User: The target is a transcriptional regulator of the HxlR family, from unclassified Bradyrhizobium, and the binder is an 88-residue minibinder. Both sequences are numbered from 1.

Target sequence: MMRVTDFIRILVALRDGGEVVWQSNWDAPDGGVCSASHRSGLQRAVRFEDITRCVVAGLIVPSHGFEDGIRFRHEYRLTAAGINAAKHLRVTLARALATKSRITNS

Starting binder sequence: NKEKVTEKEFKEMLRKVKRAQRRTSRSGAAAAAAGGGDAAAARRAARDMAEFPRLPKRLKRMRRIVLSSGDPEARRRVEEIIRSSSSQ

This is the structural model for those sequences.
């Protein structure tokens, strides 16, 4: 059974018209919450490290939505390289958001 | 618990958080303008993103210290700062 990493989840969400967000407010956990979501409301937390890896790899870039002190919402979009990387992934958005990560840090 | 937080210290930390957010926003915008094709810009954006969360953590801790003190005036002042910060 194939497991979906947060890396693939991020690319699939953005490829298929969902969104990937890093946001915070006074009530959020320290450092905020990173999530991938579908317009239908299905949503999963993703690791902040995987968002940053996608940025470093040049696959996504921030497209800032709102910043006001501790409160912020940063959105991301695919780059041309990210579109190309994602187009051959066979995982649907619903499957990507439903699947738990199997990758452990070692 | 030996930590104490003044209103002035809280305001200063909030300013630091806002400056860090602006810095992260600028490096992110630079990476976005390059469309992901500028590796140095991407690395700078990711570095700023990774470093930013430490300041919100400190500010939230400072808030908890003030709110749990026995000083109702300090709590009132910090709550007002928090309420007004959403308009900035």
């Amino acid at each position: 059974m194939m497991r979906v990493t947060d890396f693939i989840r991020i690319l699939v969400a953005l490829r298929d018209g969902g969104e990937v967000v890093w946001q915070s407010n006074w009530d959020a956990p320290d450092g905020g919450v990173c999530s991938a979501s579908h317009r239908s409301g299905l949503q999963r937390a993703v690791r902040f490290e995987d968002i940053t890896r996608c940025v470093v790899a040049g696959l996504i870039v921030p497209s800032h939505g709102f910043e006001d002190g501790i409160r912020f919402r940063h959105e991301y979009r695919l780059t041309a390289a990210g579109i190309n990387a994602a187009k051959h992934l066979r995982v649907t958005l619903a499957r990507a958001l439903a699947t738990k990560s199997r990758i452990t840090n070692s | 618990n030996k930590e104490k937080v003044t209103e002035k210290e809280f305001k200063e930390m909030l300013r630091k958080v806002k400056r860090a957010q602006r810095r992260t926003s600028r490096s992110g915008a630079a990476a976005a303008a390059a469309g992901g094709g500028d590796a140095a810009a991407a690395r700078r954006a990711a570095r700023d993103m990774a470093e930013f969360p430490r300041l919100p953590k400190r500010l939230k801790r400072m808030r908890r210290i003030v709110l749990s003190s026995g000083d109702p005036e300090a709590r009132r002042r910090v709550e007002e700062i928090i309420r007004s910060s959403s308009s900035q």

Every structure and every outcome we discuss is computed, not measured. Start with A31V, in the binder's helix 1. How does that mutant do?

Advisor: It is predicted to bind much worse, so the starting design stays the current lead. A31 only grazes the target's V61. With valine there, the model no longer settles on a reliable placement for the binder, so there are no new contacts to read. Valine is bulkier than alanine, and a likely reason is that this spot has little room for the extra size.

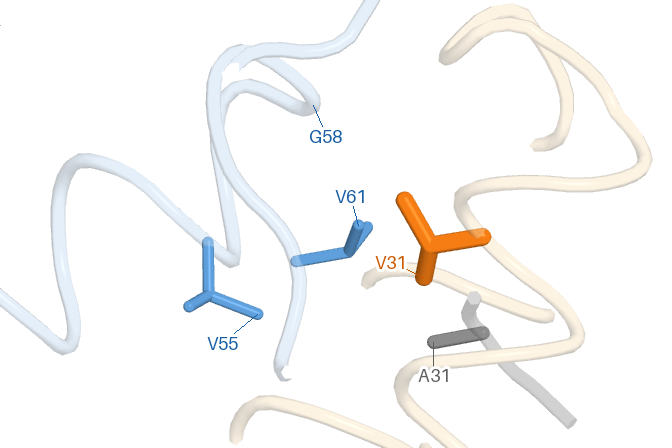
A31V, with the old side chain in gray, the new one in orange and the target's V55, G58 and V61 in blue. Here and below, any dashes link polar atoms that lie close in one sampled model; the text follows the consensus of the predictions, so the two can differ.

User: Next is K57R, in helix 2. What does that swap do to the same design?

Advisor: This one is computed to be strongly unfavorable, and the starting design remains the current lead. K57 lies against the target's D30, a sensible partner for a positive charge. Arginine keeps that charge, yet the predicted complex loses its dependable arrangement. Charge alone therefore can't account for the drop, and the contacts offer no clear explanation.

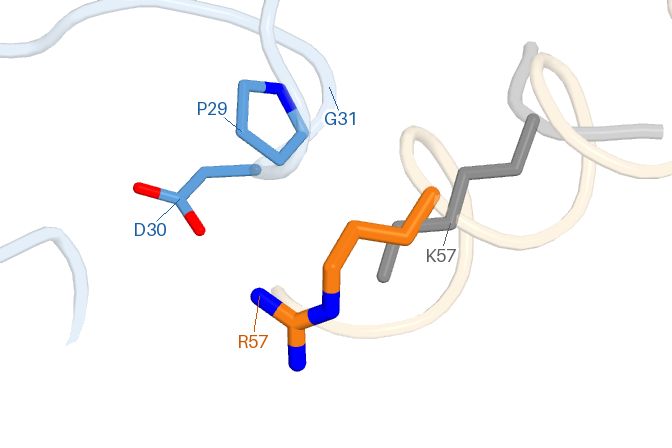
K57R beside the target's P29, D30 and G31.

User: Also in helix 2, what about P56F?

Advisor: The P56F mutant is predicted to bind better, and it becomes the current lead. P56 touches only the target's I70. F56 still rests on I70 and also reaches N25 and W26, while the binder's K60 gives up its own contact with I70. The probable benefit is size: a large aromatic side chain covers more of this mostly nonpolar patch than proline can.

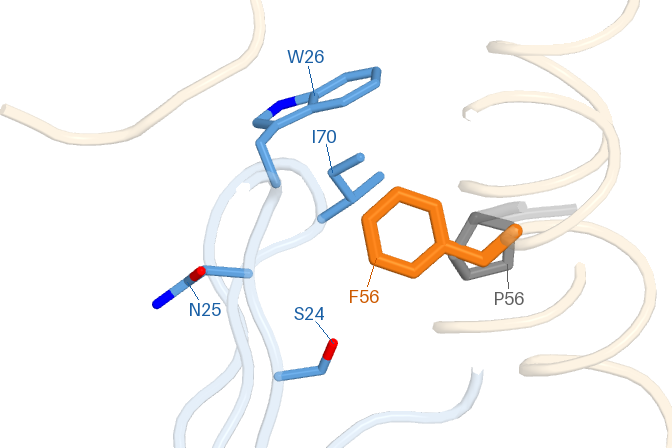
P56F beside the target's S24, N25, W26 and I70.

User: Keeping F56, how does A46S in helix 2 turn out?

Advisor: Much worse, by prediction, so the lead with F56 is kept. A46 makes only light contact with the target's T52 and V56, and S46 keeps just the touch on V56. Elsewhere, F56 leaves the target's N25 and W26 for G31, while the binder's Q21 picks up F72. Losing F56's hold on W26 may hurt, but these shifts look too small to explain so large a drop.

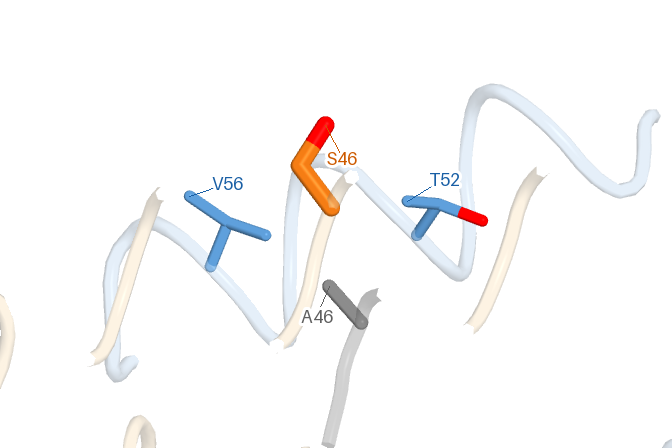
A46S beside the target's T52 and V56.

User: L59 is in helix 2 as well. What happens with L59G?

Advisor: L59G is computed to be highly unfavorable, and the current lead is unchanged. L59 sits against the target's W26, a large aromatic surface. The mutant has no reliably predicted placement. Glycine has no side chain to offer W26, so the loss of that nonpolar contact is a reasonable suspect.

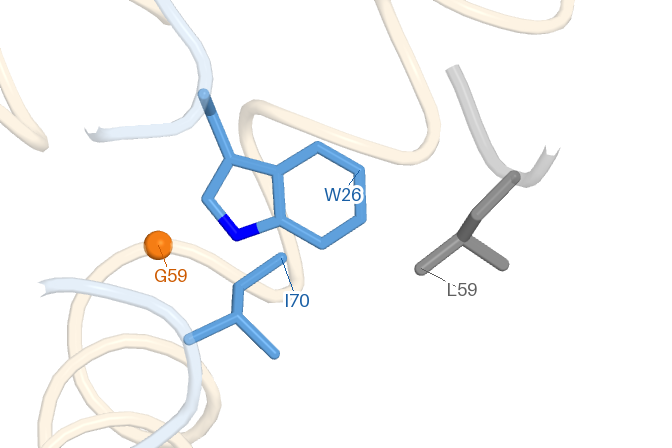
L59G laid onto the earlier design's pose, with the target's W26 and I70.

User: And its neighbor, K60Y?

Advisor: That mutant is predicted to bind worse, though the drop is less severe than for L59G, and the current lead stays. K60 lies on the target's W26, and its side chain hydrogen-bonds to the backbone of A28 and P29. Y60 bonds to the backbone of W26 and A28 and spreads over W26, P29, D30 and G31. So the tyrosine itself gains contacts, but the binder's L59 loses W26 and F56 trades N25 for G31. One inference is that the bulky ring crowds out neighbors that were already well placed.

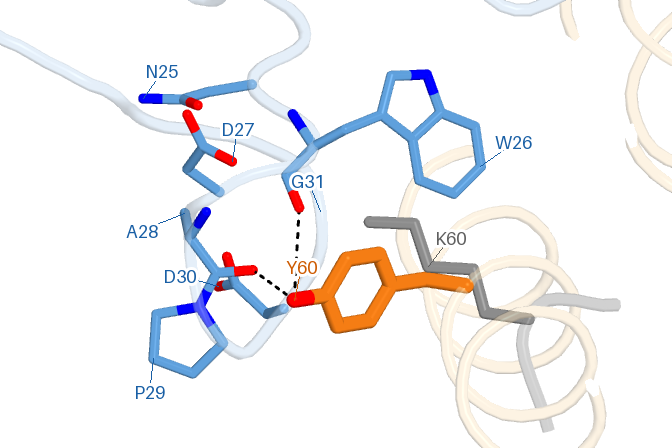
K60Y beside the target's N25, W26, D27, A28, P29, D30 and G31.

User: Further up helix 2, what does M49L do?

Advisor: It is computed to be strongly unfavorable, so M49 stays in the lead. The methionine nestles among the target's W22, F48, V55 and Y76. Leucine is also nonpolar, but it loses W22 and only skims F48, V55, P62, H74 and Y76. New contacts from the binder's T24 to H74 and from K60 to the backbone of D30 don't rescue the prediction. Leucine's shorter reach probably leaves this pocket poorly filled.

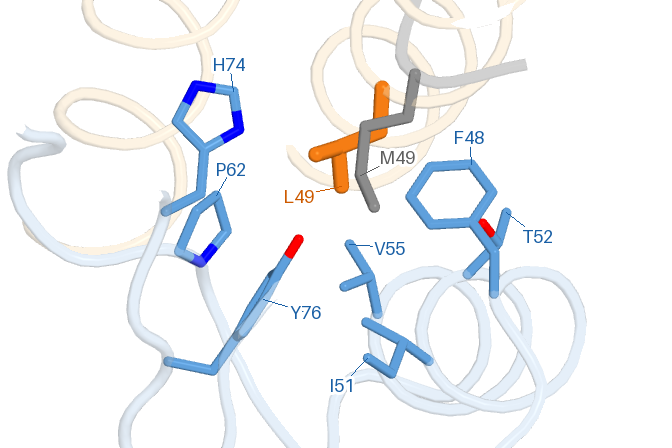
M49L beside the target's F48, I51, T52, V55, P62, H74 and Y76.

User: Back in helix 1, how does Q21F compare with the current lead?

Advisor: The two are predicted to bind about equally well, so the swap isn't carried forward. Q21 rests on the target's E67, and its side chain hydrogen-bonds to the backbone of G69 and R71. F21 covers G65, F66, E67, F72, R73 and H74, and the binder's R22 gains a salt bridge with E67. Against that, F56 loses N25, K57 loses D30 and I82 loses W26. The local gains may simply be cancelled by those losses at the other end of the interface.

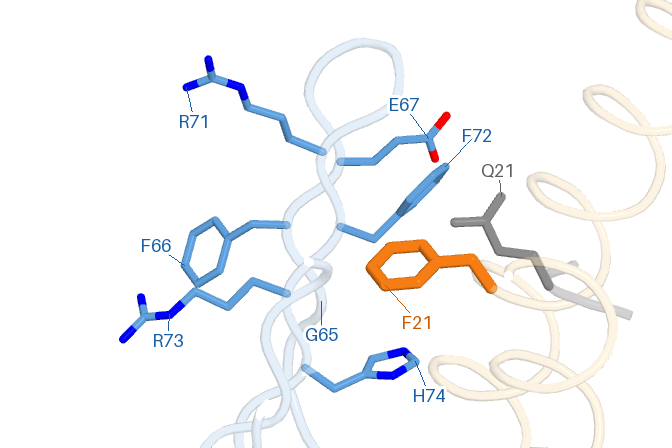
Q21F beside the target's G65, F66, E67, R71, F72, R73 and H74.

User: Returning to position 59, what about L59K, which has a long side chain?

Advisor: Length doesn't help here: L59K is predicted to bind much worse, and the lead keeps its leucine. As with glycine, the model finds no dependable placement. Lysine is long enough to reach the target's W26 but ends in a charge, while glycine has nothing to reach with. Both results fit a position that needs a nonpolar side chain against W26.

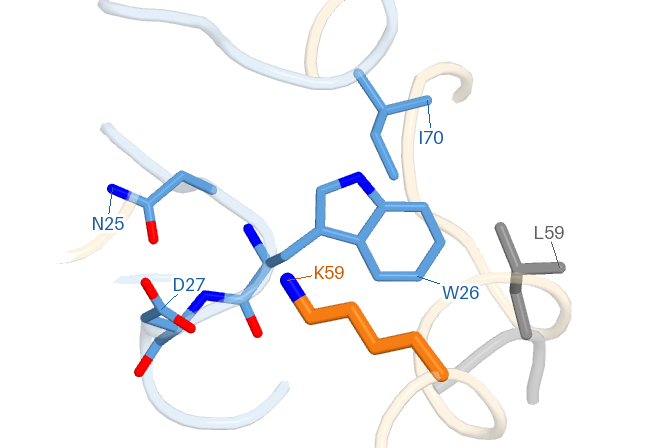
L59K laid onto the earlier design's pose, with the target's N25, W26, D27 and I70.

User: Now A42S, nearer the start of helix 2?

Advisor: A42S is computed to be favorable and joins P56F in the current lead. A42 just brushes the target's V55 and V56, whereas S42 makes a firmer contact with V56. The binder's Q21 also gains F72, while F56 gives up N25. Serine is only slightly larger than alanine, and that may be enough to close a small gap beside V56.

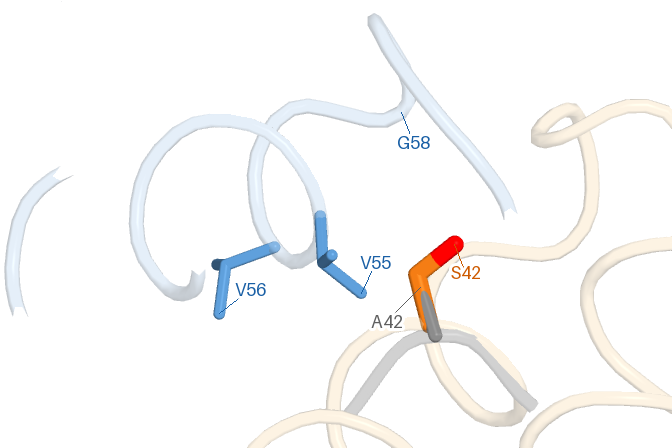
A42S beside the target's V55, V56 and G58.

User: On this P56F + A42S lead, how does Q21H fare?

Advisor: There is no real difference in the prediction, so Q21 is retained. Both side chains lie against the target's E67 and F72, and H21 adds a hydrogen bond to H74. Since the main contacts are the same, a similar outcome is unsurprising; the extra bond brings no visible gain.

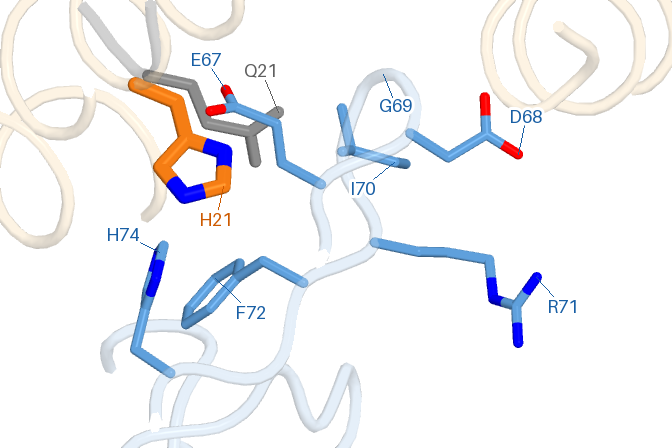
Q21H beside the target's E67, D68, G69, I70, R71, F72 and H74.

User: A32D puts a negative charge near the end of helix 1. Does it change anything?

Advisor: Plenty changes in the contacts, but the mutant is predicted to bind about as well as the current lead, which stays put. A32 touches the target's V61, and its backbone hydrogen-bonds to R77. D32 keeps V61 and forms a salt bridge with R77, as opposite charges allow. The whole pose shifts, however: the binder's K18 gains a salt bridge with E67, while Q21 lets go of E67 and M49 of W22. The new charge pairs may be paid for by those losses.

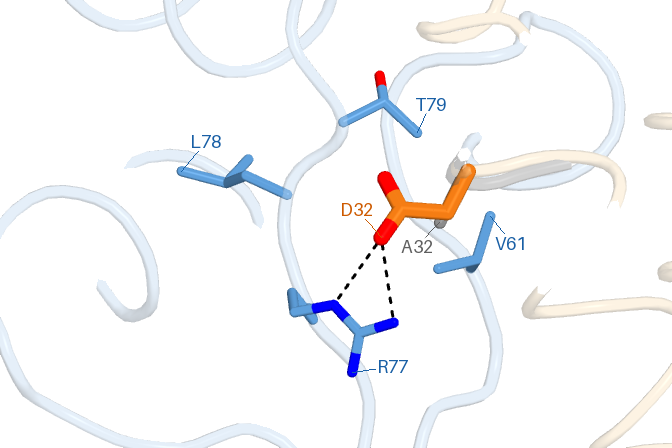
A32D, with the old binder laid onto the new pose, beside the target's V61, R77, L78 and T79.

User: What if the aromatic ring at position 52 in helix 2 goes, with F52M?

Advisor: The prediction barely moves, and F52 remains in the lead. F52 spans the target's W22 and F72; M52 holds on to W22 but not F72. At the same time, F56 moves from W26 to F72, and Q21 loses F72. Methionine is also sizeable and nonpolar, which may be why it can stand in for phenylalanine here.

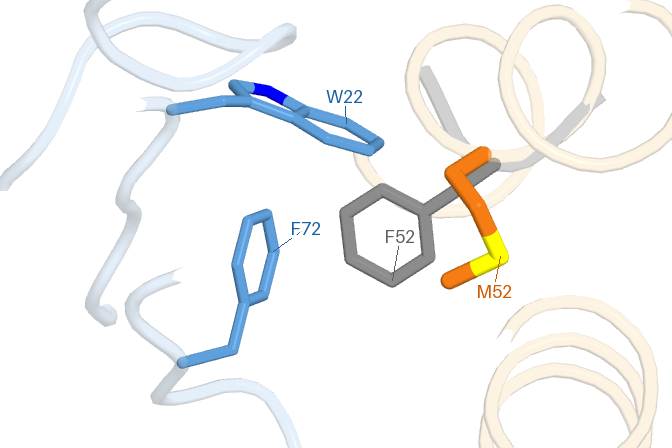
F52M beside the target's W22 and F72.

User: And R63H, further along helix 2?

Advisor: R63H is predicted to bind better, so the current lead now carries P56F + A42S + R63H. Both the arginine and the histidine lie against the target's W26. Around them, K60's side chain now bonds to the backbone of W26 instead of A28 and also rests on W26, while the binder's V17 and F56 both lose I70. Histidine's aromatic ring may suit the tryptophan better, but the contacts alone don't settle it.

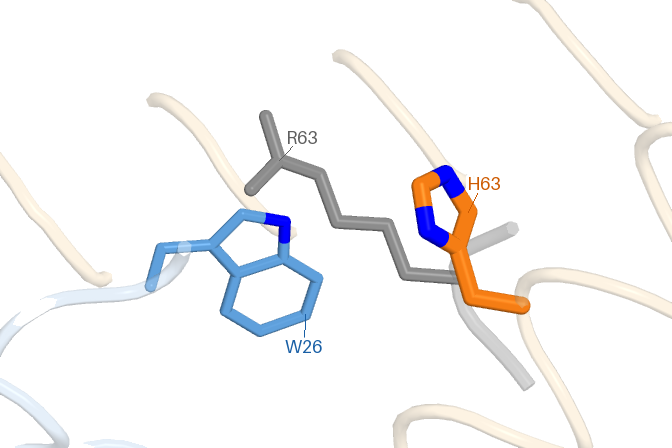
R63H beside the target's W26.

User: With H63 in place, try Q21H again. Is the answer the same?

Advisor: No, in this background Q21H is predicted to bind much worse, and the lead keeps Q21. H21 engages more of the target than Q21 does: it covers G65, F66, E67, F72 and H74, with hydrogen bonds to E67 and H74. But contacts elsewhere disappear: the A32 backbone bond to R77, S42 against V56, and F52 against G31. A possible reading is that the tighter local grip pulls the rest of the binder out of place. The same swap was neutral before, so its effect depends on its surroundings.

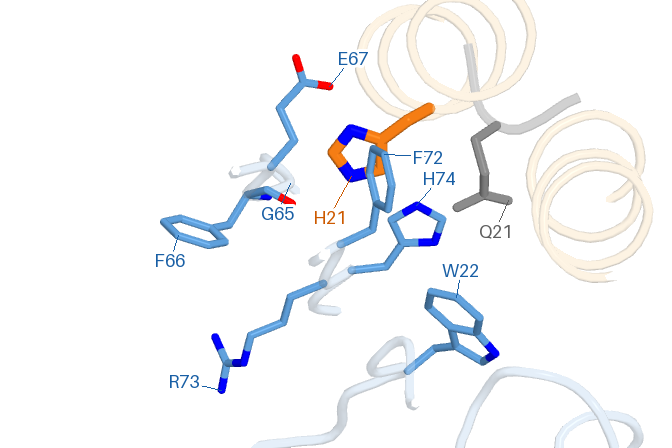
Q21H in the design with H63, beside the target's W22, G65, F66, E67, F72, R73 and H74.

User: How about A50E, in the middle of helix 2?

Advisor: A50E comes out level with the current lead in the predictions and isn't adopted. A50 lightly touches the target's F48; E50 does the same and also brushes T52. The binder's F10 gains W26, and K60 gains a bond to the backbone of A28. With so little contact at position 50 itself, a small effect is plausible even for a change from small to charged.

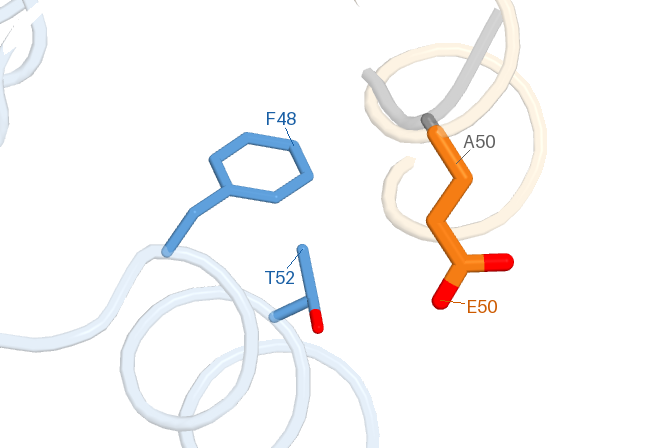
A50E beside the target's F48 and T52.

User: And L67R, near the far end of helix 2?

Advisor: L67R is also computed to be neutral, so L67 stays. Neither leucine nor arginine holds any steady contact with the target, which probably explains why even a new positive charge matters so little.

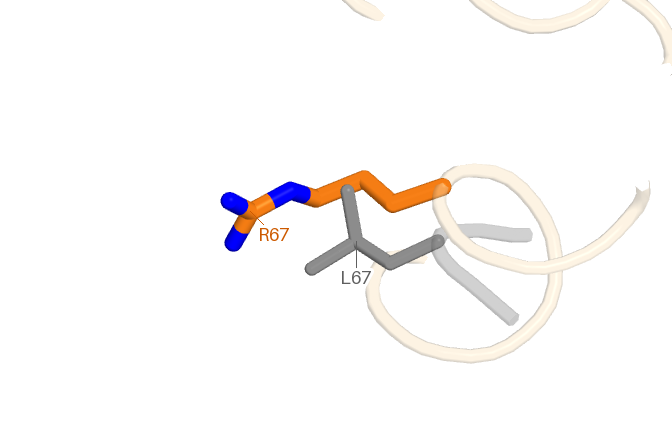
L67R, at a position with no target residue close enough to be drawn.

User: Which design does that leave as the best, and how does it compare with the start?

Advisor: The best is the starting design with P56F + A42S + R63H, and it is predicted to bind far better than the start. Its modelled interface is a confident one.

Best binder sequence: NKEKVTEKEFKEMLRKVKRAQRRTSRSGAAAAAAGGGDAAASRRAARDMAEFPRLFKRLKRMHRIVLSSGDPEARRRVEEIIRSSSSQ

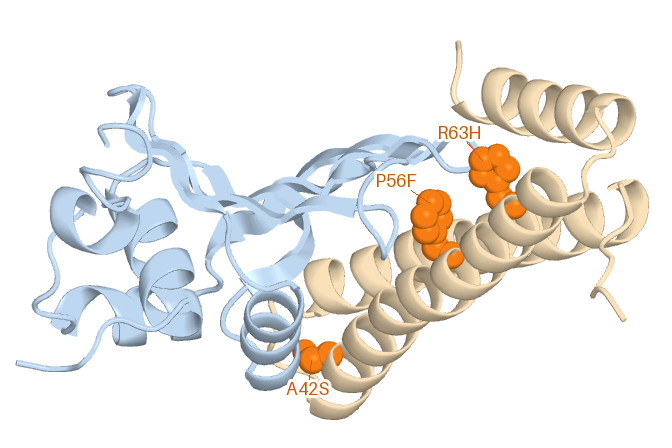
The whole complex, with the target in pale blue, the binder in pale orange and the side chains at P56F, A42S and R63H as orange spheres.

User: So what does this target want from a binder?

Advisor: The predictions favor a nonpolar helix 2 laid along the target's W22, F48 and W26. Position 59 needs a nonpolar side chain against W26: leucine serves, while glycine and lysine both fail. Position 49 favors methionine over the shorter leucine. Position 56 gains from a large aromatic, and position 63 gains from histidine, though the reason there is less certain. Position 52 accepts either phenylalanine or methionine.

Polar groups help at particular points. K60 does better than tyrosine, resting on W26 while bonding to nearby backbone. K57 faces the acidic D30, but arginine is no substitute, so a matching charge isn't enough.

Small residues matter where the helices pass close to the target. Avoid valine at position 31, and leave alanine at 46, where even serine is predicted to be costly for reasons that remain unclear. Serine does help at 42, beside V56. At 32, alanine and aspartate come out level, the latter pairing with R77.

Position 21 calls for caution. Glutamine is the safe choice near E67 and F72; phenylalanine and histidine add contacts there without any predicted gain, and histidine becomes harmful once H63 is present. Positions 50 and 67 have little influence in the swaps tried. The broader lesson is to judge a swap by what the whole interface keeps, not just by the contacts the new side chain gains.